# Shaping a minibinder against a TIGR04076 family protein

A phenylalanine on one of the target's helices is the landmark of this site. The target is a TIGR04076 family protein, possibly just one domain of it, and the binder is a 94-residue helical miniprotein. Every structure and outcome here, including anything said about binding, comes from computational prediction rather than measurement.

Target sequence: MEKLIAKVVEIRGKCPVFKLGDKIVIEGPKVILEETDAICTHAFASLLPYIVALRKGLKPYELGLGRGEKAYIQCLDPGPPYTEGGTVIFEITVIRDEAEKSLEGSQGSNQRSRYRSGSS

Starting binder: GGSSSSASERAMNANLNEVWNAEWPEFEKELEAILNKKGYTLADLMLSMQSLKDHFKLALQLIYGGKVPSKAEIKADLDEFKEVAKDMVKAMIQ

This is the structural model for those sequences.
């Protein structure tokens, strides 16, 4: 199960919600509250589409939001002089599960994935 | 313009609109069910179904770049989008 970590690496202006180093942690489709410092509506809006794309396995550089394995996304608050708040930059890292869990069923007992089309 | 990218955008929008229009009323009901348990509305989170559609369109643009996804591909992506969105909403109002 993948873990996605969005960490605040820069704040332009004065953000009332986030501080440098704050995190949003998502594991699978769930937000991990004990590892998440804050979520505000502007960060929700900025992050949601990219979370979906990254969960599909797209690499950050394929999204055009980074040059390597990390993505960089700003929140929707445009900051001064247009608002009294600030613009937050998230650095997003996706951490995939180690192969150890997949190995527990690798001996003959998981030789075929069973699946059915559930669309119909 | 008259560029081929303009035609691709129109095709993307047509496919997106068809899938979204079929799905968004139930998606809204699911979100409202989550929110009503805690006494919130979509507006309390500064959300609307139109804003969620705009976010989903961005997700499709990110995933497909200049290619036009099929309606089936859009439906599958919308299912994933809805699950993440619902869980983030649950977390925001916890």
């Amino acid at each position: 199960m993948e873990k996605l970590i969005a960490k605040v690496v820069e704040i332009r202006g004065k953000c009332p919600v986030f501080k440098l180093g704050d995190k949003i942690v998502i594991e699978g489709p769930k937000v991990i509250l004990e590892e998440t410092d804050a979520i505000c509506t502007h960060a929700f809006a900025s992050l949601l589409p990219y979370i979906v794309a990254l969960r599909k396995g797209l690499k950050p550089y394929e999204l055009g939001l980074g040059r390597g394995e990390k993505a960089y996304i700003q929140c929707l608050d445009p900051g001064p002089p247009y608002t009294e708040g600030g613009t937050v930059i998230f650095e997003i890292t996706v951490i995939r599960d180690e192969a150890e869990k997949s190995l527990e069923g690798s001996q003959g007992s998981n030789q075929r994935s069973r699946y059915r089309s559930g669309s119909s | 313009g008259g560029s081929s990218s303009s035609a691709s955008e129109r095709a993307m929008n047509a496919n997106l609109n068809e899938v979204w229009n079929a799905e968004w009323p139930e998606f809204e009901k699911e979100l409202e069910a989550i929110l009503n348990k805690k006494g919130y509305t979509l507006a309390d989170l500064m959300l609307s179904m139109q804003s969620l559609k705009d976010h989903f369109k961005l997700a499709l643009q990110l995933i497909y770049g200049g290619k036009v996804p099929s309606k089936a591909e859009i439906k599958a992506d919308l299912d994933e989008f809805k699950e993440v969105a619902k869980d983030m909403v649950k977390a925001m109002i916890q």

The landmark is the target's Phe44, which is followed by a largely nonpolar stretch including Leu48, Pro49 and Val52, then the basic Arg55 and Lys56. The binder meets this surface with its second and third helices and a loop. Each mutant is compared with the parent sequence, meaning the best design so far, and substitutions are always in the binder.

## Met46Asn + Phe81Trp

Loop residue Met46 rests on the target's Thr41, while Phe81 in helix 3 covers target Leu48 and Val52. The modelled interaction gets weaker, and no reliable pose emerges. Either the polar asparagine or the larger ring could be responsible.

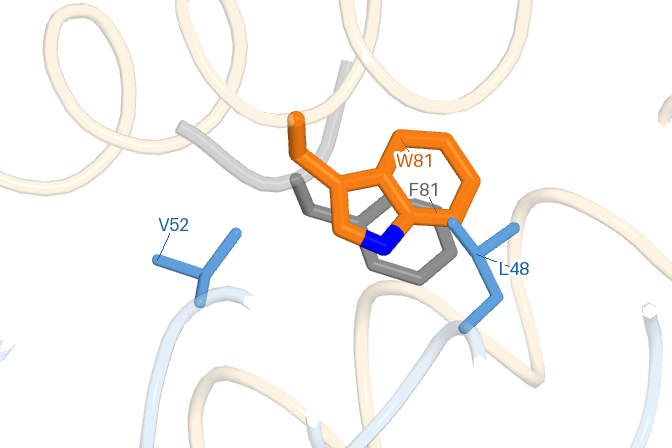
Phe81Trp beside target Leu48 and Val52, with the old side chain gray, the new one orange and target residues blue. These views use one predicted model apiece and draw its polar contacts as dashes; some don't hold up in repeat predictions, and the text doesn't count them.

## Leu47Phe + Glu80Arg + Met88Leu + Met92Ile

Leu47, Met88 and Met92 all contact the target's Phe44, and Glu80 grazes target Lys56. This mutant is predicted to weaken binding, and its placement is uncertain. Branched side chains may fit around Phe44 less easily than flexible methionines, and arginine brings positive charge toward a basic patch.

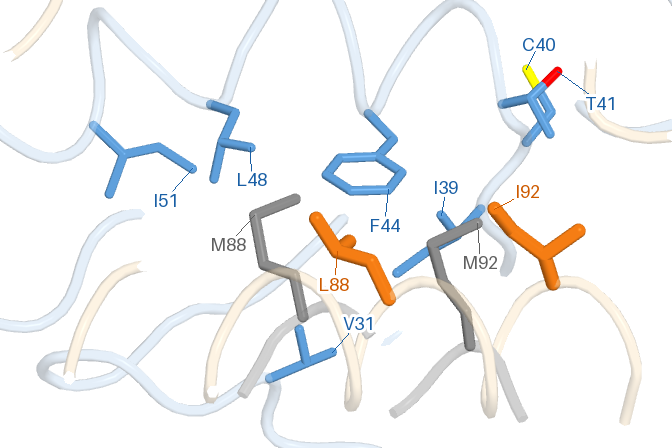
Met88Leu and Met92Ile near target Val31, Ile39, Thr41 and Phe44.

## Leu58His + Glu80Leu + Val84Ile + Ala85Ile

Leu58 in helix 2 lies against target Pro49 and Tyr50, Glu80 skims target Lys56, and Val84 and Ala85 share target Leu48. The mutant comes out behind in the prediction, without a trustworthy pose. Crowding at Leu48 is one possible cause.

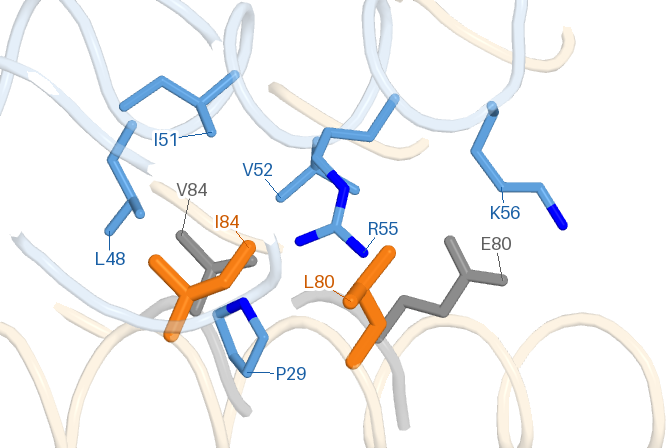
Val84Ile and Glu80Leu near target Pro29, Leu48, Arg55 and Lys56.

## His55Gln + Lys71Leu + Glu80Asp + Lys86Ile

His55 in helix 2 touches target Ala45 and Pro49, Glu80 only brushes target Lys56, and neither lysine has a lasting contact. The modelled interaction gets much stronger, and this becomes the parent sequence.

Gln55 keeps the Pro49 contact, Asp80 forms a salt bridge with target Arg55, and the binder's Ala59 gains target Val52. Leu71 and Ile86 stay off the interface. The new charge pair may help, as may removing two positive charges opposite a basic patch, but no single substitution can take the credit.

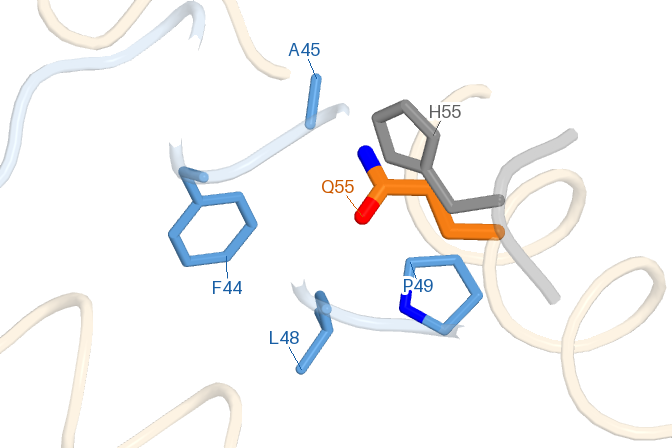
His55Gln with target Phe44, Ala45, Leu48 and Pro49.

## Ile63Asp + Asp80Tyr + Asp87Asn + Met88Val

Ile63 sits on target Ala53 and Lys56, and Asp80 pairs with target Arg55. Asp87 engages the target's Lys30 and Val31 backbone, while Met88 spans target Val31, Ile39, Phe44 and Ile51. Together, these substitutions are expected to reduce affinity sharply.

Asp63 pairs with Lys56, and Tyr80 spreads over target Gly28, Pro29 and Arg55, among others. However, both original salt bridges vanish, and Val88 cannot reach Ile39 or Ile51. The new contacts apparently fail to repay those losses.

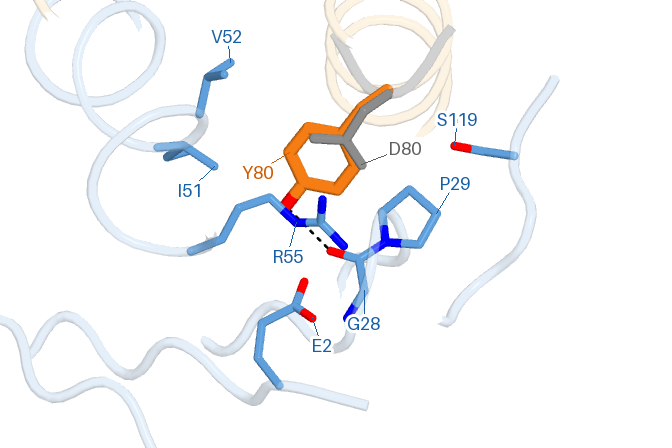
Asp80Tyr near target Gly28, Pro29, Val52 and Arg55, with the old binder superimposed on the new pose.

## Asp77Tyr

Asp77 in helix 3 forms a salt bridge with the target's Lys56. With tyrosine here, predicted binding is essentially unchanged, so the parent sequence stays. The ring lies against target Val52 and Lys56 and hydrogen-bonds to the target's Ala53 backbone, which plausibly offsets the missing charge pair.

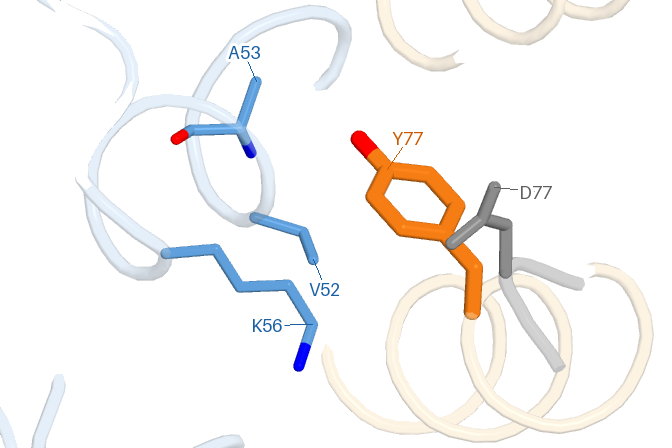
Asp77Tyr with target Val52, Ala53 and Lys56.

## Leu47Met + Phe81Trp

The binder's Leu47 contacts target Phe44, and Phe81 contacts target Leu48. This pair falls far behind in the prediction. Met47 keeps Phe44 and Trp81 adds target Val52, while the binder's Ala59 loses Val52. The larger ring might displace helix 2, though the contacts hardly explain so large a drop.

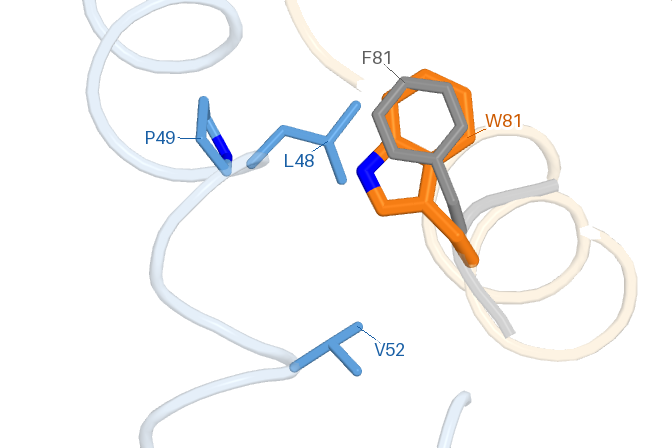
Phe81Trp with target Leu48, Pro49 and Val52.

## Phe81Asn

Here only Phe81, the ring against target Leu48, changes. The modelled interaction gets much weaker. Asn81 touches target Val52 instead, and the binder's Ala59 loses that residue. Asparagine is probably too short to engage Leu48, leaving a polar group on a nonpolar surface with little in return.

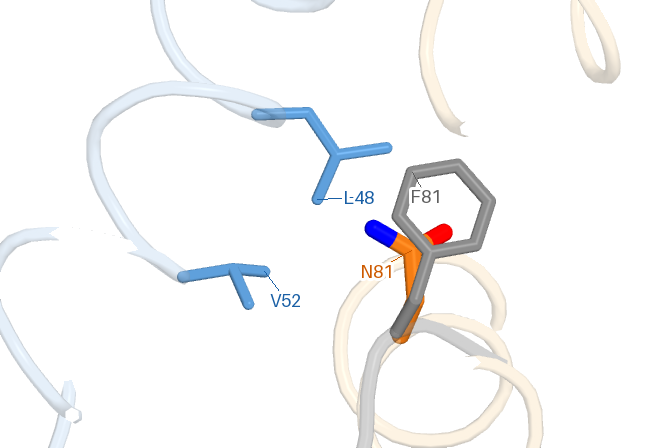
Phe81Asn beside target Leu48 and Val52.

## Leu58Met + Asp80Thr

The binder's Leu58 rests on target Pro49, and Asp80 pairs with target Arg55. The combination is predicted to weaken binding. Met58 adds target Tyr50, but Thr80 only grazes target Val52 and Arg55. Losing a negative charge near the basic patch may outweigh the extra packing.

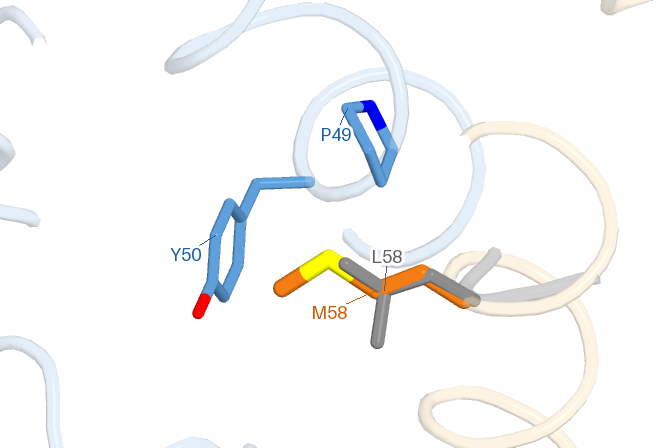
Leu58Met with target Pro49 and Tyr50, with the old binder superimposed on the new pose.

## Leu45Asn + Leu52Tyr + Ile63Val + Glu83Ala

Leu45 skims target Thr41, Leu52 touches target Phe44, Ile63 meets target Ala53 and Lys56, and Glu83 lies on target Pro29. Affinity is expected to drop.

Asn45 and Ala83 keep their predecessors' contacts and Val63 adds target Leu58, but Tyr52 shifts from Phe44 to target Ala45. The binder's Leu62 also loses target Leu63. Looser packing along helix 2 is a possible explanation.

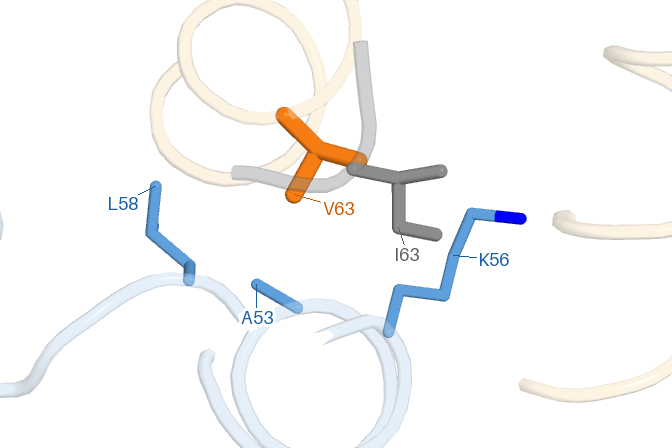
Ile63Val with target Ala53, Lys56 and Leu58, with the old binder superimposed on the new pose.

## Leu47Phe + Ala85Ile

The binder's Leu47 sits against target Phe44, and Ala85 lightly touches target Phe44 and Leu48. The mutant comes out far behind in the prediction, with no dependable pose. Both substitutions add bulk near Phe44 and both appeared in earlier losing mutants, which suggests limited room without identifying a culprit.

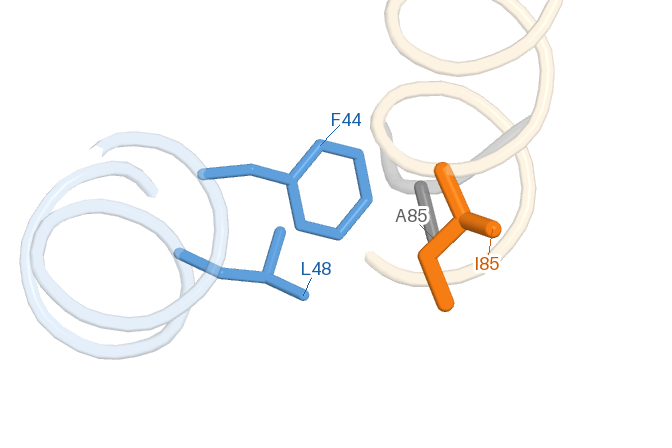
Ala85Ile beside target Phe44 and Leu48.

## Leu47Glu + Ile63Met + Phe81Tyr + Asp87Tyr

These positions span the site: Leu47 at target Phe44, Ile63 at target Ala53 and Lys56, Phe81 at target Leu48, and Asp87 at target Lys30 and Val31. The modelled interaction gets much weaker, and the binder cannot be placed with confidence. A charge beside Phe44 and the loss of Asp87's carboxylate are both suspects.

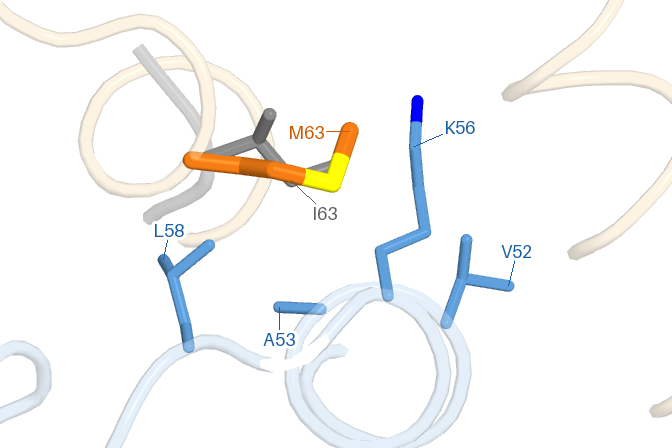
Ile63Met with target Val52, Ala53, Lys56 and Leu58.

## Asp87Leu

Asp87 in helix 3 makes a salt bridge with target Lys30 and a hydrogen bond to the target's Val31 backbone. Leucine is predicted to weaken binding. It still touches both residues but makes neither polar interaction, and the binder's Val84 and Met88 each lose a contact. Aspartate likely helps fasten helix 3 to this target loop.

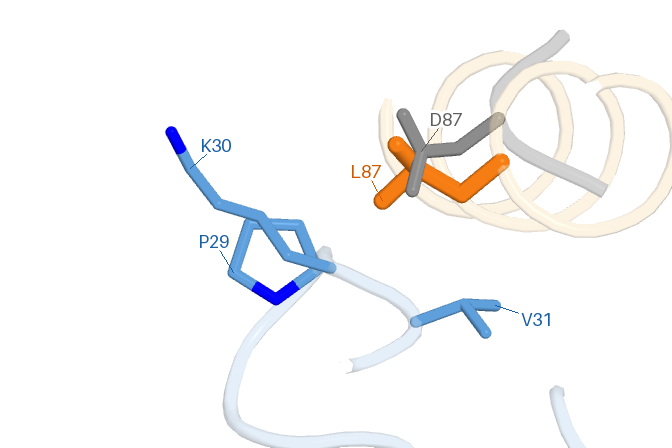
Asp87Leu with target Pro29, Lys30 and Val31.

## Leu58Val + Ala59Leu + Tyr64Asp + Phe81Tyr

Leu58 and Ala59 share target Pro49, with Ala59 also on target Val52. Tyr64 brushes target Lys56, and Phe81 meets target Leu48. This set is expected to reduce affinity greatly.

Val58 and Tyr81 retain their partners, Leu59 adds target Ala53, and Asp64 has no stable contact. Further away, the binder's Met88 loses target Ile39. Leucine may wedge a close-fitting spot apart, but the contacts leave the cause unclear.

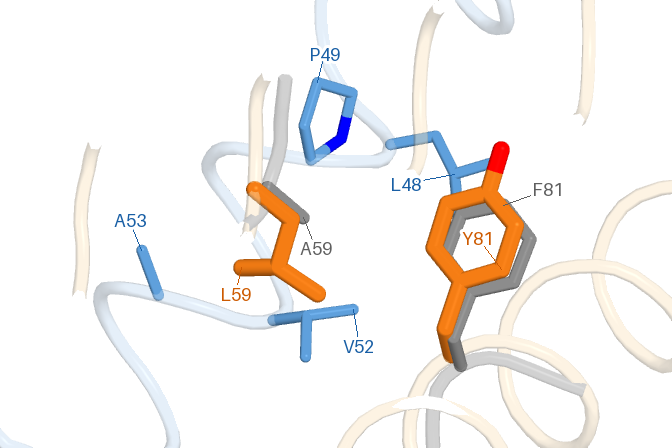
Ala59Leu and Phe81Tyr with target Leu48, Pro49, Val52 and Ala53.

## Met46Val + Phe81Gln

Met46 touches target Thr41, and Phe81 touches target Leu48. In the prediction this mutant draws about level with the parent sequence, which is retained.

Val46 adds target His42, and Gln81 hydrogen-bonds to the target's Leu48 backbone. Glutamine's extra length may let it engage Leu48 where asparagine cannot, although Val46 could also be compensating.

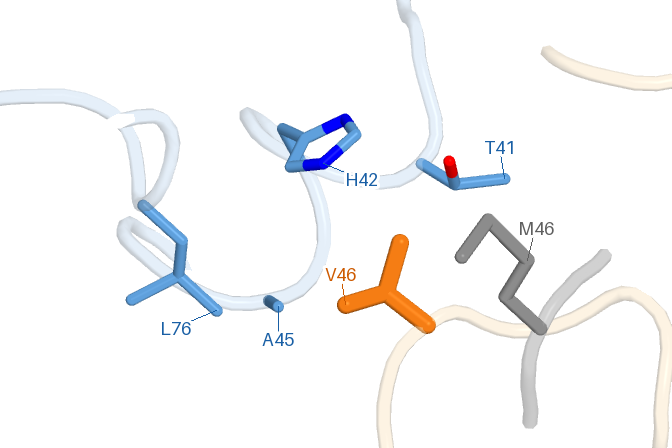
Met46Val with target Thr41, His42 and Ala45.

## Val84Thr

Val84 in helix 3 lies against target Pro29 and Leu48. The modelled interaction gets stronger, and the substitution joins the parent sequence.

Thr84 keeps the Leu48 contact and hydrogen-bonds to both the target's Pro29 backbone and its Arg55. Threonine has nearly valine's shape, with a hydroxyl replacing one methyl. That seems to suit a boundary with nonpolar surface on one side and polar partners on the other.

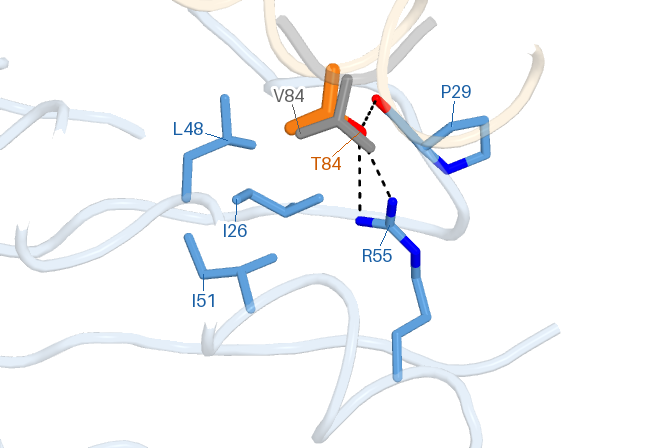
Val84Thr with target Pro29, Leu48, Ile51 and Arg55.

## Asn15Leu + Leu45Tyr

Asn15 in helix 1 has no regular target contact, and loop residue Leu45 grazes target Thr41. The pair is expected to enhance affinity, and both are carried forward.

Neither new side chain gains a contact. Elsewhere, the binder's Lys90 reaches target Leu33 and its Gln94 hydrogen-bonds to the target's Thr36 backbone, while the salt bridge from Asp80 to target Arg55 disappears. The benefit may be indirect, through the binder's fold or seating.

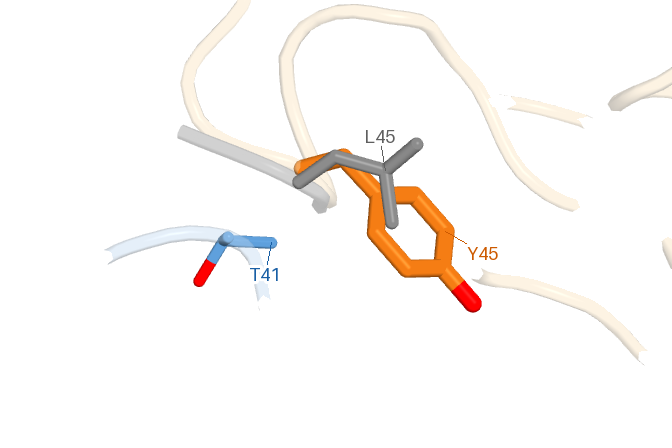
Leu45Tyr near target Thr41, with the old binder superimposed on the new pose.

## Asp77Gln

Asp77 still pairs with the target's Lys56. The glutamine mutant comes out behind in the prediction. Gln77 touches Lys56 without a salt bridge, and it lacks the extra packing and backbone hydrogen bond that tyrosine offered, so the lost charge probably goes uncompensated.

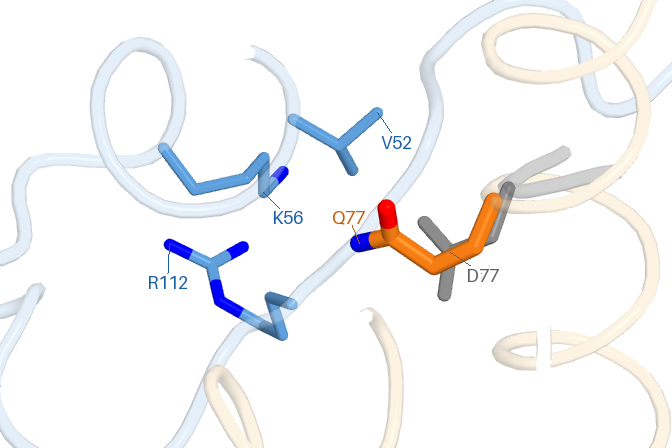
Asp77Gln with target Val52 and Lys56.

## Lys90Met

Lys90, late in helix 3, leans on target Leu33. Methionine makes no appreciable difference to predicted binding and is not kept. It preserves that contact, suggesting that either long side chain will do. The salt bridge from Asp80 to target Arg55 returns without evident benefit.

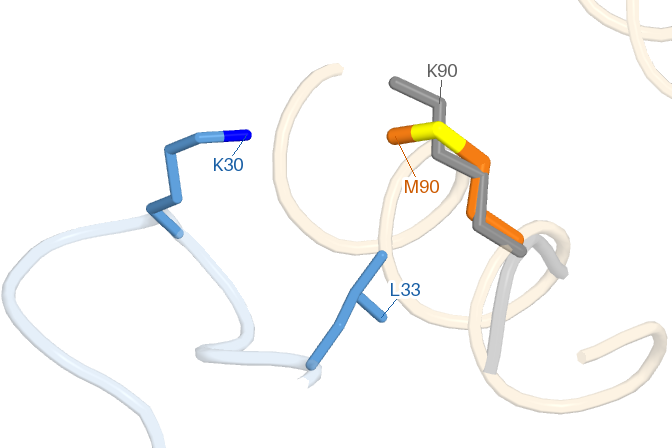
Lys90Met with target Lys30 and Leu33.

## The resulting design

The best design carries Asn15Leu + Leu45Tyr + His55Gln + Lys71Leu + Glu80Asp + Val84Thr + Lys86Ile. It is predicted to bind far more strongly than the starting binder, with a confidently modelled interface.

Final binder: GGSSSSASERAMNALLNEVWNAEWPEFEKELEAILNKKGYTLADYMLSMQSLKDQFKLALQLIYGGKVPSLAEIKADLDDFKETAIDMVKAMIQ

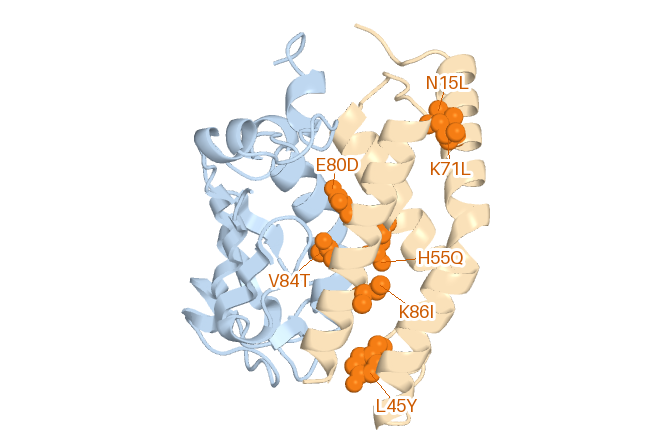
The whole final complex, with the target pale blue, the binder pale orange and side chains that differ from the start as orange spheres.

## What this target wants from a binder

The predictions favor a closely fitted nonpolar center. The binder's Leu47, Leu52, Met88, Val89 and Met92 surround target Phe44, with both methionines also reaching target Ile39. Gln55, Leu58, Ala59, Leu62 and Ile63 cover the target helix around Pro49 and Ala53. Position 81 seems to need enough reach to engage target Leu48, as phenylalanine does and glutamine may.

At the rim, the models prefer specific polar partners: Thr84 for the target's Pro29 backbone and Arg55, Asp87 for its Val31 backbone, and Asp77 for its Lys56, where tyrosine does about as well. Glu83 pairs with target Lys30 in the final model. Asp80 belongs to the largest predicted gain, though its salt bridge appears dispensable.

The clearest things to avoid, according to the predictions, are asparagine at binder position 81, leucine at 87 and glutamine at 77. Extra bulk at 47, 59, 81 or 85 and shorter side chains at 88 also look risky, although those appear only in combinations. Additional contacts alone do not reliably improve predicted binding.